# Antibody recognition of Grainyhead-like protein 3

The target is Grainyhead-like protein 3 from Percomorphaceae, possibly a single domain: MKRLYPDREQVSSAPSKHARREDPQRVLLYVRTHTEEVFDALMLSAPTLSGLRDAVSEKYGLQKDTIGKIYKKCKRGIFIHMDDNIIQHYTNQAAFLIEMSEVSNGQFQVTLIEV

Starting antibody Fv (heavy chain HC and light chain LC, each numbered sequentially): VH: QVQLVQSGAEVKKPGSSVKVSCKASGGRFSIHDISWVRQAPGQGLEWMGWIDSILGLENYAQKFQGRVIITADESSNTAYMELNSLKSEDTAVYYCAKNHEIRVGRILVTLGISLGIWGQGTMVTVSS VL: DIVLTQTPLSLPVSLGDQASISCRSSQSLVNSNGNNYLHWYLQKPGQSPKLLIYKASNRFSGVPDRFSGSGSGTDFTLKISRVEAEDLGVYFCSQSIKDYTATFGAGTKLELK

All structures and binding effects are computational predictions, not experimental measurements.

## Round 1: HC Glu101Arg + Ser114Thr

Both positions lie in CDR-H3. HC Glu101 grazes target His34, while HC Ser114 has no steady contact.

The change is predicted to help binding and becomes the baseline. HC Arg101 forms a salt bridge with target Glu99, and HC Asp52 no longer sits close to that like charge. HC Thr114 makes no steady contact. Better charge matching is a plausible cause, though neither swap is tested alone.

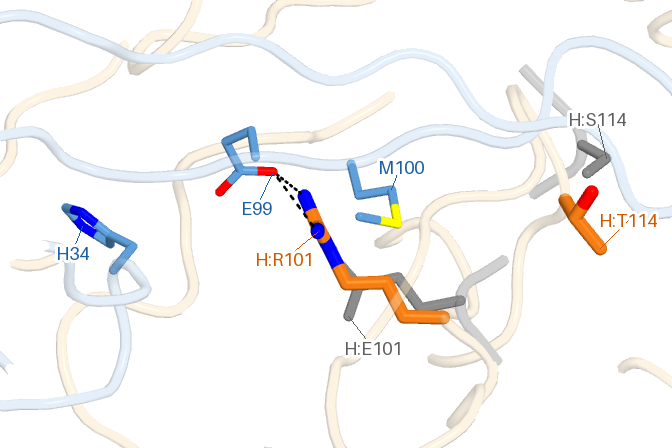
HC Glu101Arg + Ser114Thr near target His34, Glu99 and Met100, with old side chains gray, new ones orange and target residues blue. Here and below, any dashes link polar atoms that lie close in one sampled model; the text goes by what most predictions agree on, which may be fewer bonds.

## Round 2: HC Val104Ser

HC Val104, in CDR-H3, packs against target Leu62 and Phe108.

Once scored, the verdict is a large predicted loss, and the baseline stands. Serine keeps the Phe108 contact but loses Leu62, and hydrogen bonds gained elsewhere do not compensate. A small polar side chain probably covers this hydrophobic patch poorly.

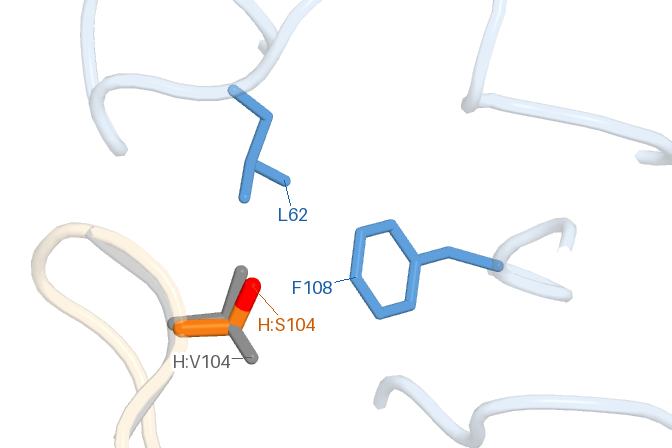
HC Val104Ser with target Leu62 and Phe108.

## Round 3: HC Leu55Arg

In CDR-H2, HC Leu55 rests on target Phe79 and Thr111, and its backbone hydrogen-bonds to target Lys73.

The swap is expected to improve binding and is carried forward. Arginine retains the Lys73 bond and Thr111 contact, packs against target Glu99 and hydrogen-bonds to target Ser101. Its long stem and polar tip appear to suit this partly polar strand surface.

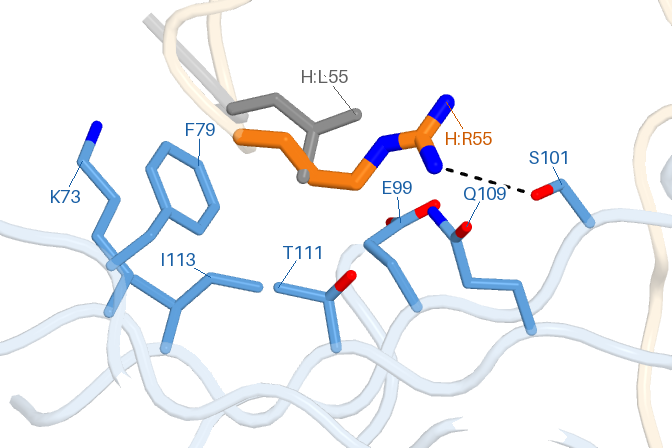
HC Leu55Arg with target Lys73, Phe79, Glu99, Ser101 and Thr111.

## Round 4: HC Leu115Phe + LC Asn31Ser

HC Leu115, in CDR-H3, has no steady contact. LC Asn31, in CDR-L1, hydrogen-bonds to the backbone of target Ser104 and packs against Ser104 and Asn105.

This change helps predicted binding, and both swaps join the baseline. LC Ser31 keeps the bond without the packing, and LC Tyr37 gains a bond to the same backbone. HC Phe115 finds no steady partner. The smaller serine may let the target loop settle closer, but its contribution is not isolated.

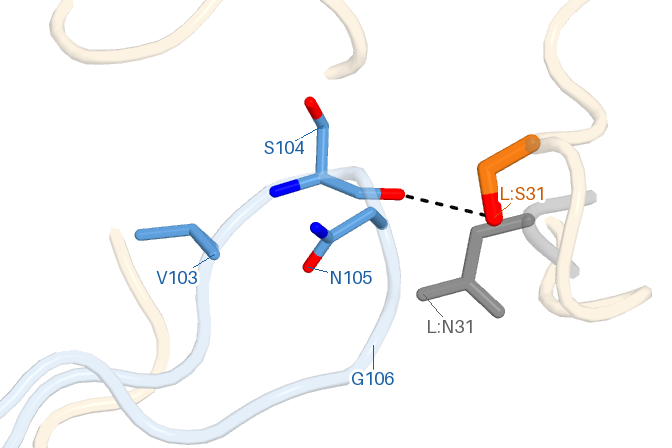
LC Asn31Ser beside target Ser104 and Asn105.

## Round 5: HC Glu58Thr + Gly112Pro

HC Glu58, in CDR-H2, has no steady contact, and HC Gly112, in CDR-H3, only brushes target Glu102.

The computed verdict is a gain, making this the baseline. HC Pro112 packs against target Glu102 and Val103, while HC Thr58 has no steady contact. New hydrogen bonds join HC Arg55 to target Gln109, and LC Ile97 and Asp99 to target Ser104. Proline may add surface and stiffen the loop, although the pair shares the credit.

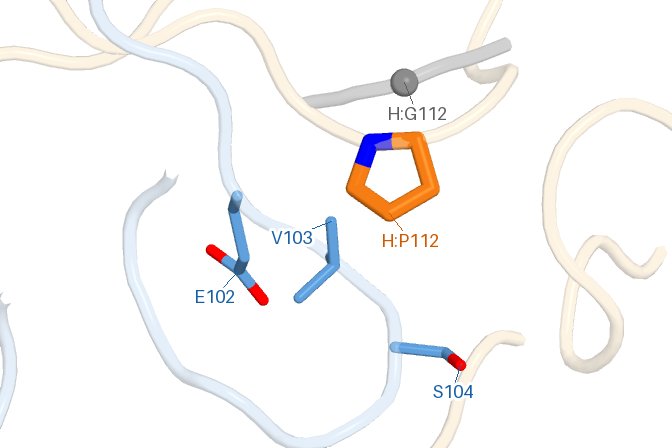
HC Gly112Pro with target Glu102, Val103 and Ser104.

## Round 6: HC Ser30Asp + Pro112Ala

HC Ser30, in CDR-H1, grazes target His34. HC Pro112 lies against target Glu102 and Val103.

The pair is expected to weaken binding and is dropped. HC Asp30 still only grazes His34, while HC Ala112 loses Val103 and scarcely reaches Glu102. Losing the proline's fit is a likely cause, though the added charge may contribute.

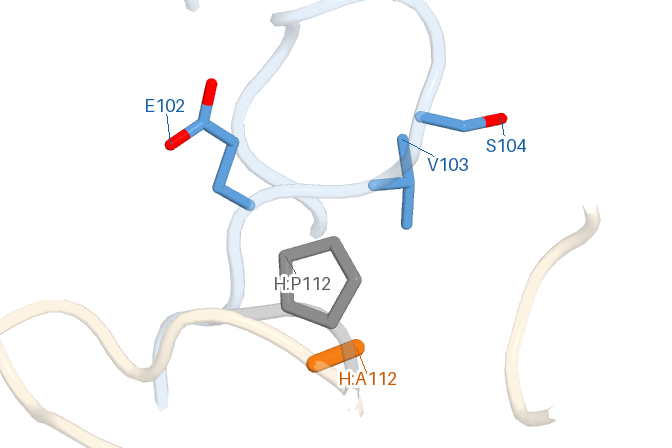
HC Pro112Ala with target Glu102, Val103 and Ser104.

## Round 7: HC Arg55Tyr + LC Tyr37Arg

HC Arg55 now packs on target Phe79 and hydrogen-bonds to target Gln109. LC Tyr37, in CDR-L1, packs against target Glu102 and Ser104, bonding to Glu102 and to the backbone of Val103 and Ser104.

The change is predicted to hurt binding badly, so the baseline holds. HC Tyr55 packs on target Phe79 and Thr111 without the Gln109 bond. LC Arg37 forms a salt bridge with Glu102, but LC Ser31, Ile97 and Asp99 each lose a bond to Ser104. The salt bridge apparently cannot offset these scattered losses.

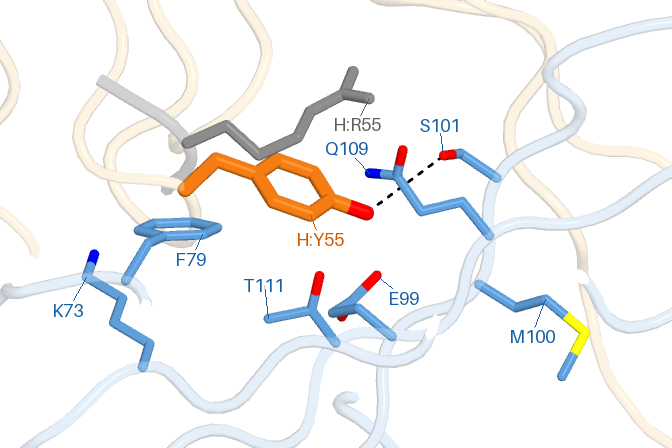
HC Arg55Tyr with target Phe79, Gln109 and Thr111.

## Round 8: HC Arg101Ser + Pro112Phe

In this baseline HC Arg101 only skims target Glu99, while HC Pro112 packs against target Glu102 and Val103.

The verdict is a predicted loss, and neither swap is kept. HC Ser101 has no steady contact, and HC Phe112, despite its size, merely brushes Glu102. As with alanine, the proline's packing disappears, suggesting that shape matters more than bulk. Removing a positive charge near Glu99 may also cost something.

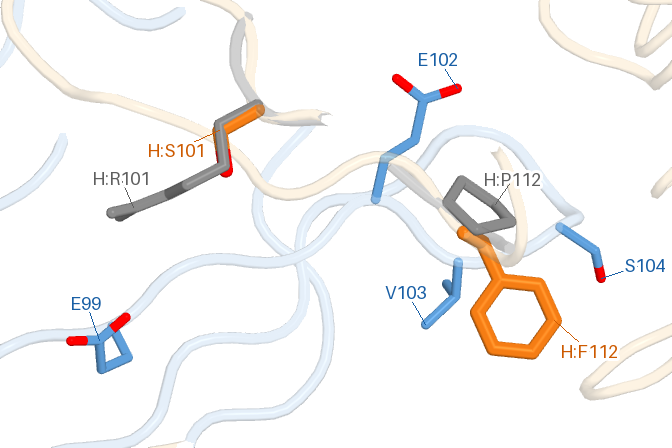
HC Arg101Ser + Pro112Phe with target Glu99, Glu102 and Val103.

## Round 9: HC Arg28Gly + Ser30Leu

In CDR-H1, HC Arg28 packs on target His34 and Thr35 and bonds to the backbone of His34 and Glu36, but lies near the like charge of target Arg32. HC Ser30 grazes His34.

The pair is expected to leave binding about as is, and is not adopted. HC Gly28 hardly reaches His34, and HC Leu30 has no steady contact. Relief from repulsion may balance the lost bonds, or this edge may contribute little.

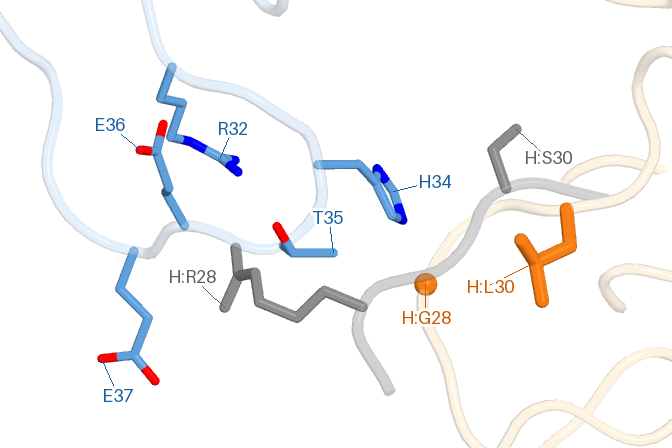
HC Arg28Gly + Ser30Leu with target Arg32, His34, Thr35 and Glu36.

## Round 10: HC Leu108Phe + Ile113Leu

Within CDR-H3, HC Leu108 brushes target Met100, and HC Ile113 has no steady contact.

The change is roughly neutral for predicted binding, and the baseline stays. Neither replacement engages the target further, though LC Tyr37 loses its backbone bond to target Ser104. Such peripheral positions seem to tolerate hydrophobic exchanges.

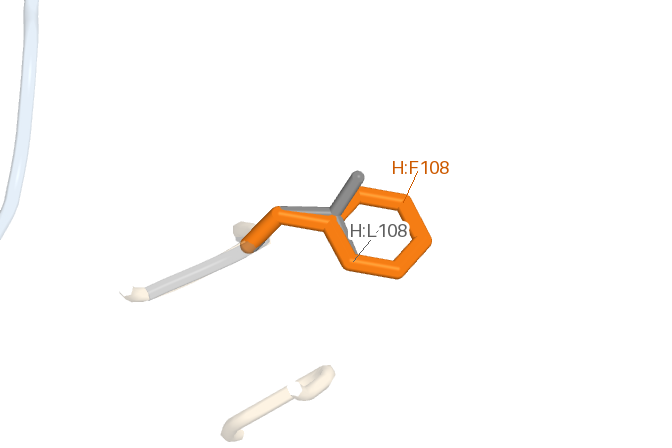
HC Leu108Phe, with no target residue close enough to draw.

## Round 11: HC Val109Glu + LC Ser31Asp

HC Val109, in CDR-H3, packs against target Met100, Ser101, Glu102 and Phe108. LC Ser31 bonds to the backbone of target Ser104.

Scoring gives a large predicted loss, and the pair is discarded. The complex cannot be modelled with confidence, so its contacts are unknown. Burying a carboxylate beside hydrophobic residues and Glu102 is probably costly, but the aspartate could also be responsible.

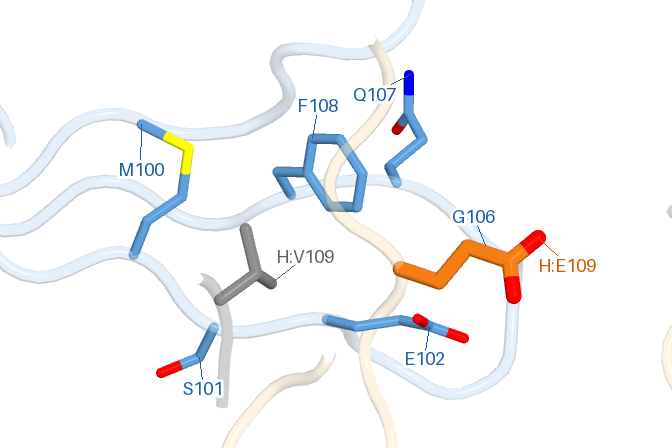
HC Val109Glu, laid onto the baseline's pose, with target Met100, Ser101, Glu102 and Phe108.

## Round 12: HC Ile107Phe + LC Tyr37Trp

HC Ile107, in CDR-H3, sits among target Thr33, Tyr60, Leu62 and Met100. LC Tyr37 packs and hydrogen-bonds along target Glu102 to Ser104.

The pair is expected to weaken binding sharply and is not kept. HC Phe107 trades Leu62 for target Ile98, and LC Trp37 keeps its packing but bonds only to Ser104. HC Val104 also loses Leu62, while HC Arg106 exchanges bonds to the backbone of target Glu58 and Lys59 for salt bridges with target Glu36 and Asp40. The added bulk may displace the loop tip.

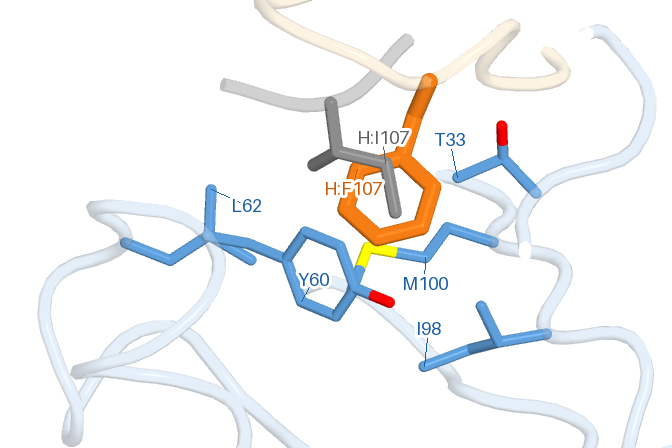
HC Ile107Phe with target Thr33, Tyr60, Leu62, Ile98 and Met100.

## Round 13: LC Tyr37Leu + Tyr100Thr

LC Tyr37 bonds to target Glu102, Val103 and Ser104, while LC Tyr100, in CDR-L3, grazes target Gln109.

The change is predicted to be about neutral, leaving the baseline in place. Neither new residue makes steady contact, and HC Arg55 loses target Phe79 and Gln109. New bonds from LC Asn35 to Glu102 and HC Ile54 to target Thr111 may compensate. LC Tyr37 thus looks replaceable, so its lost contacts alone are unlikely to explain rounds 7 and 12.

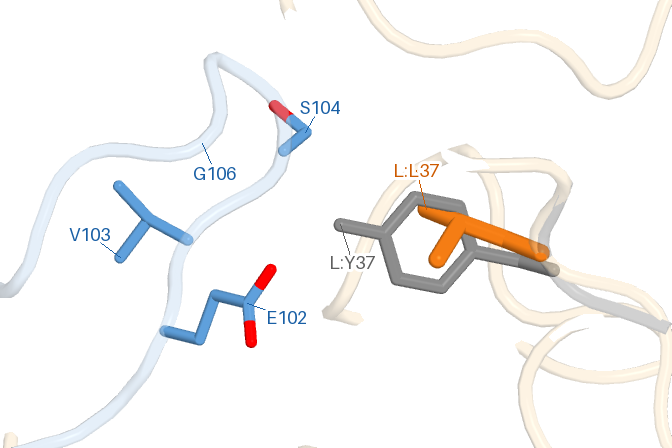
LC Tyr37Leu with target Glu102, Val103 and Ser104.

## Round 14: HC Arg55Lys + Val104Ile

HC Arg55 contacts target Phe79 and Gln109, and HC Val104 covers target Leu62 and Phe108.

The computed verdict is a loss, so both original residues stay. HC Lys55 packs on target Tyr71 and Phe79 without the Gln109 bond. HC Ile104 keeps both partners, yet HC Arg106 loses its bonds to the backbone of target Glu58, Lys59 and Tyr60. Even an extra methyl group may shift the loop, although the lysine's share is unresolved.

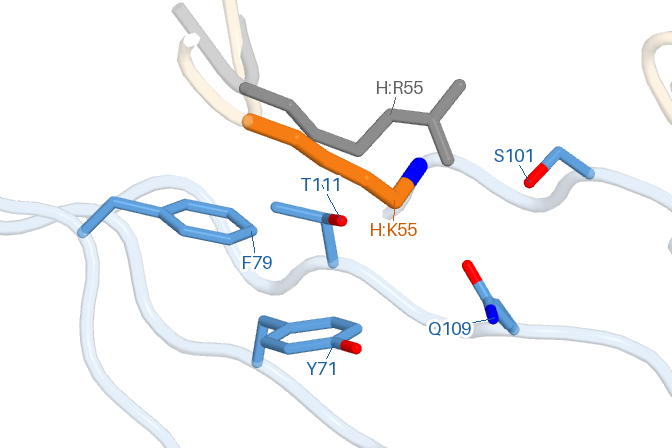
HC Arg55Lys with target Tyr71, Phe79 and Gln109.

## Round 15: LC Ser31Thr

LC Ser31 hydrogen-bonds to the backbone of target Ser104.

The swap is expected to leave binding essentially unchanged, and serine remains. Threonine preserves the bond and adds packing on Ser104. Either small hydroxyl side chain seems adequate here.

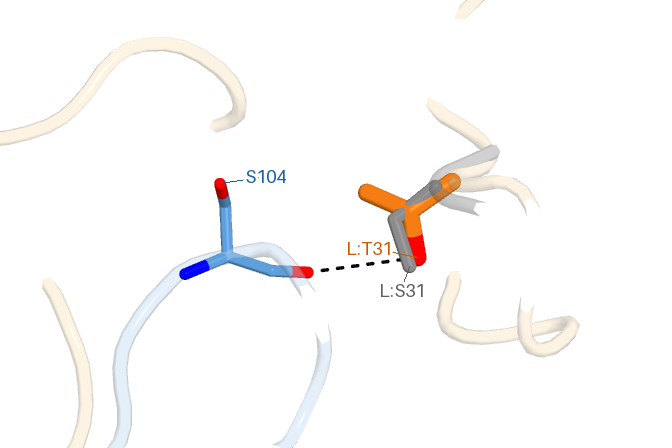
LC Ser31Thr beside target Ser104.

## Round 16: HC Ile54Tyr + Gly105Phe

HC Ile54, in CDR-H2, packs on target Ile113. HC Gly105, in CDR-H3, lightly touches target Tyr60, Gly61 and Leu62.

The change hurts predicted binding severely and is set aside. HC Tyr54 adds contact with target Glu99, and HC Phe105 packs on Gly61 and Leu62. Elsewhere, HC Thr110 loses packing on target Ser101, and LC Tyr37 loses its bonds to the target backbone. The contacts do not fully explain the drop; replacing a flexible glycine may strain the loop.

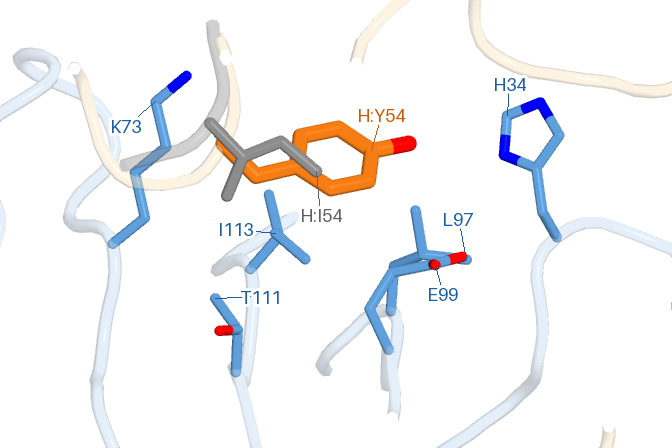
HC Ile54Tyr with target Glu99, Thr111 and Ile113.

## Round 17: HC Val104Tyr

HC Val104 rests on target Leu62 and Phe108.

The verdict is a predicted loss, and valine is retained. Tyrosine keeps both contacts, but HC Arg106 again loses its bonds to the backbone of target Glu58, Lys59 and Tyr60. It instead forms salt bridges with target Glu36 and Asp40 and approaches the like charge of Lys59. With the serine and isoleucine results, this suggests a site that needs both hydrophobicity and compactness.

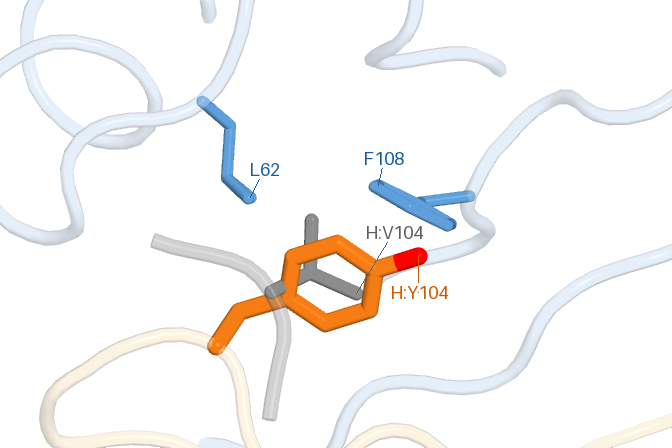
HC Val104Tyr with target Leu62 and Phe108.

## What the target wants from a binder

The best design is the round 5 baseline, carrying HC Leu55Arg + Glu58Thr + Glu101Arg + Gly112Pro + Ser114Thr + Leu115Phe and LC Asn31Ser. It is predicted to bind far better than the start, with a confidently modelled interface.

Its sequence: VH: QVQLVQSGAEVKKPGSSVKVSCKASGGRFSIHDISWVRQAPGQGLEWMGWIDSIRGLTNYAQKFQGRVIITADESSNTAYMELNSLKSEDTAVYYCAKNHRIRVGRILVTLPITFGIWGQGTMVTVSS VL: DIVLTQTPLSLPVSLGDQASISCRSSQSLVSSNGNNYLHWYLQKPGQSPKLLIYKASNRFSGVPDRFSGSGSGTDFTLKISRVEAEDLGVYFCSQSIKDYTATFGAGTKLELK

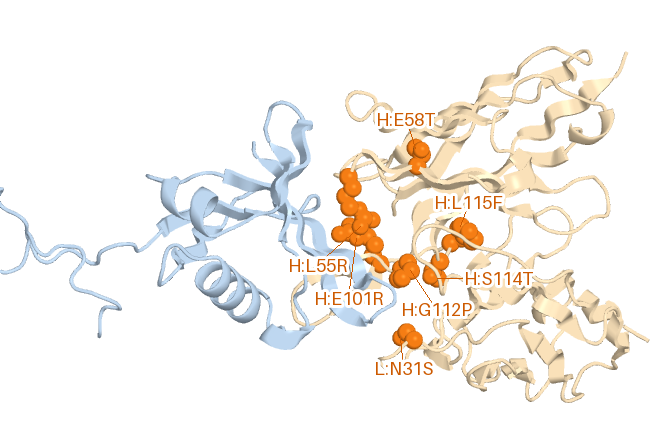
The final complex, with the target pale blue, the binder pale orange and side chains that differ from the start as orange spheres.

The predictions favor an interface carried by CDR-H3. Compact, branched hydrophobic residues at HC Val104, Ile107 and Val109 cover target Tyr60, Leu62, Met100 and Phe108. HC Arg106 bonds to the target backbone from Glu58 to Tyr60, HC Thr110 pairs backbone to backbone with target Met100 and Glu102, and HC Pro112 fits against Glu102 and Val103. The evidence is firmest for HC Val104, where swaps are tested alone.

Around this core, the predictions favor arginine at HC position 55, a positive residue at HC position 101 near target Glu99, and serine or threonine at LC position 31 facing target Ser104. HC positions 28, 108 and 113 and LC position 37 tolerate some substitutions.

They disfavor polar or acidic residues in the hydrophobic core, aromatic bulk at the CDR-H3 tip, replacing HC Pro112, and trading established backbone hydrogen bonds for new salt bridges.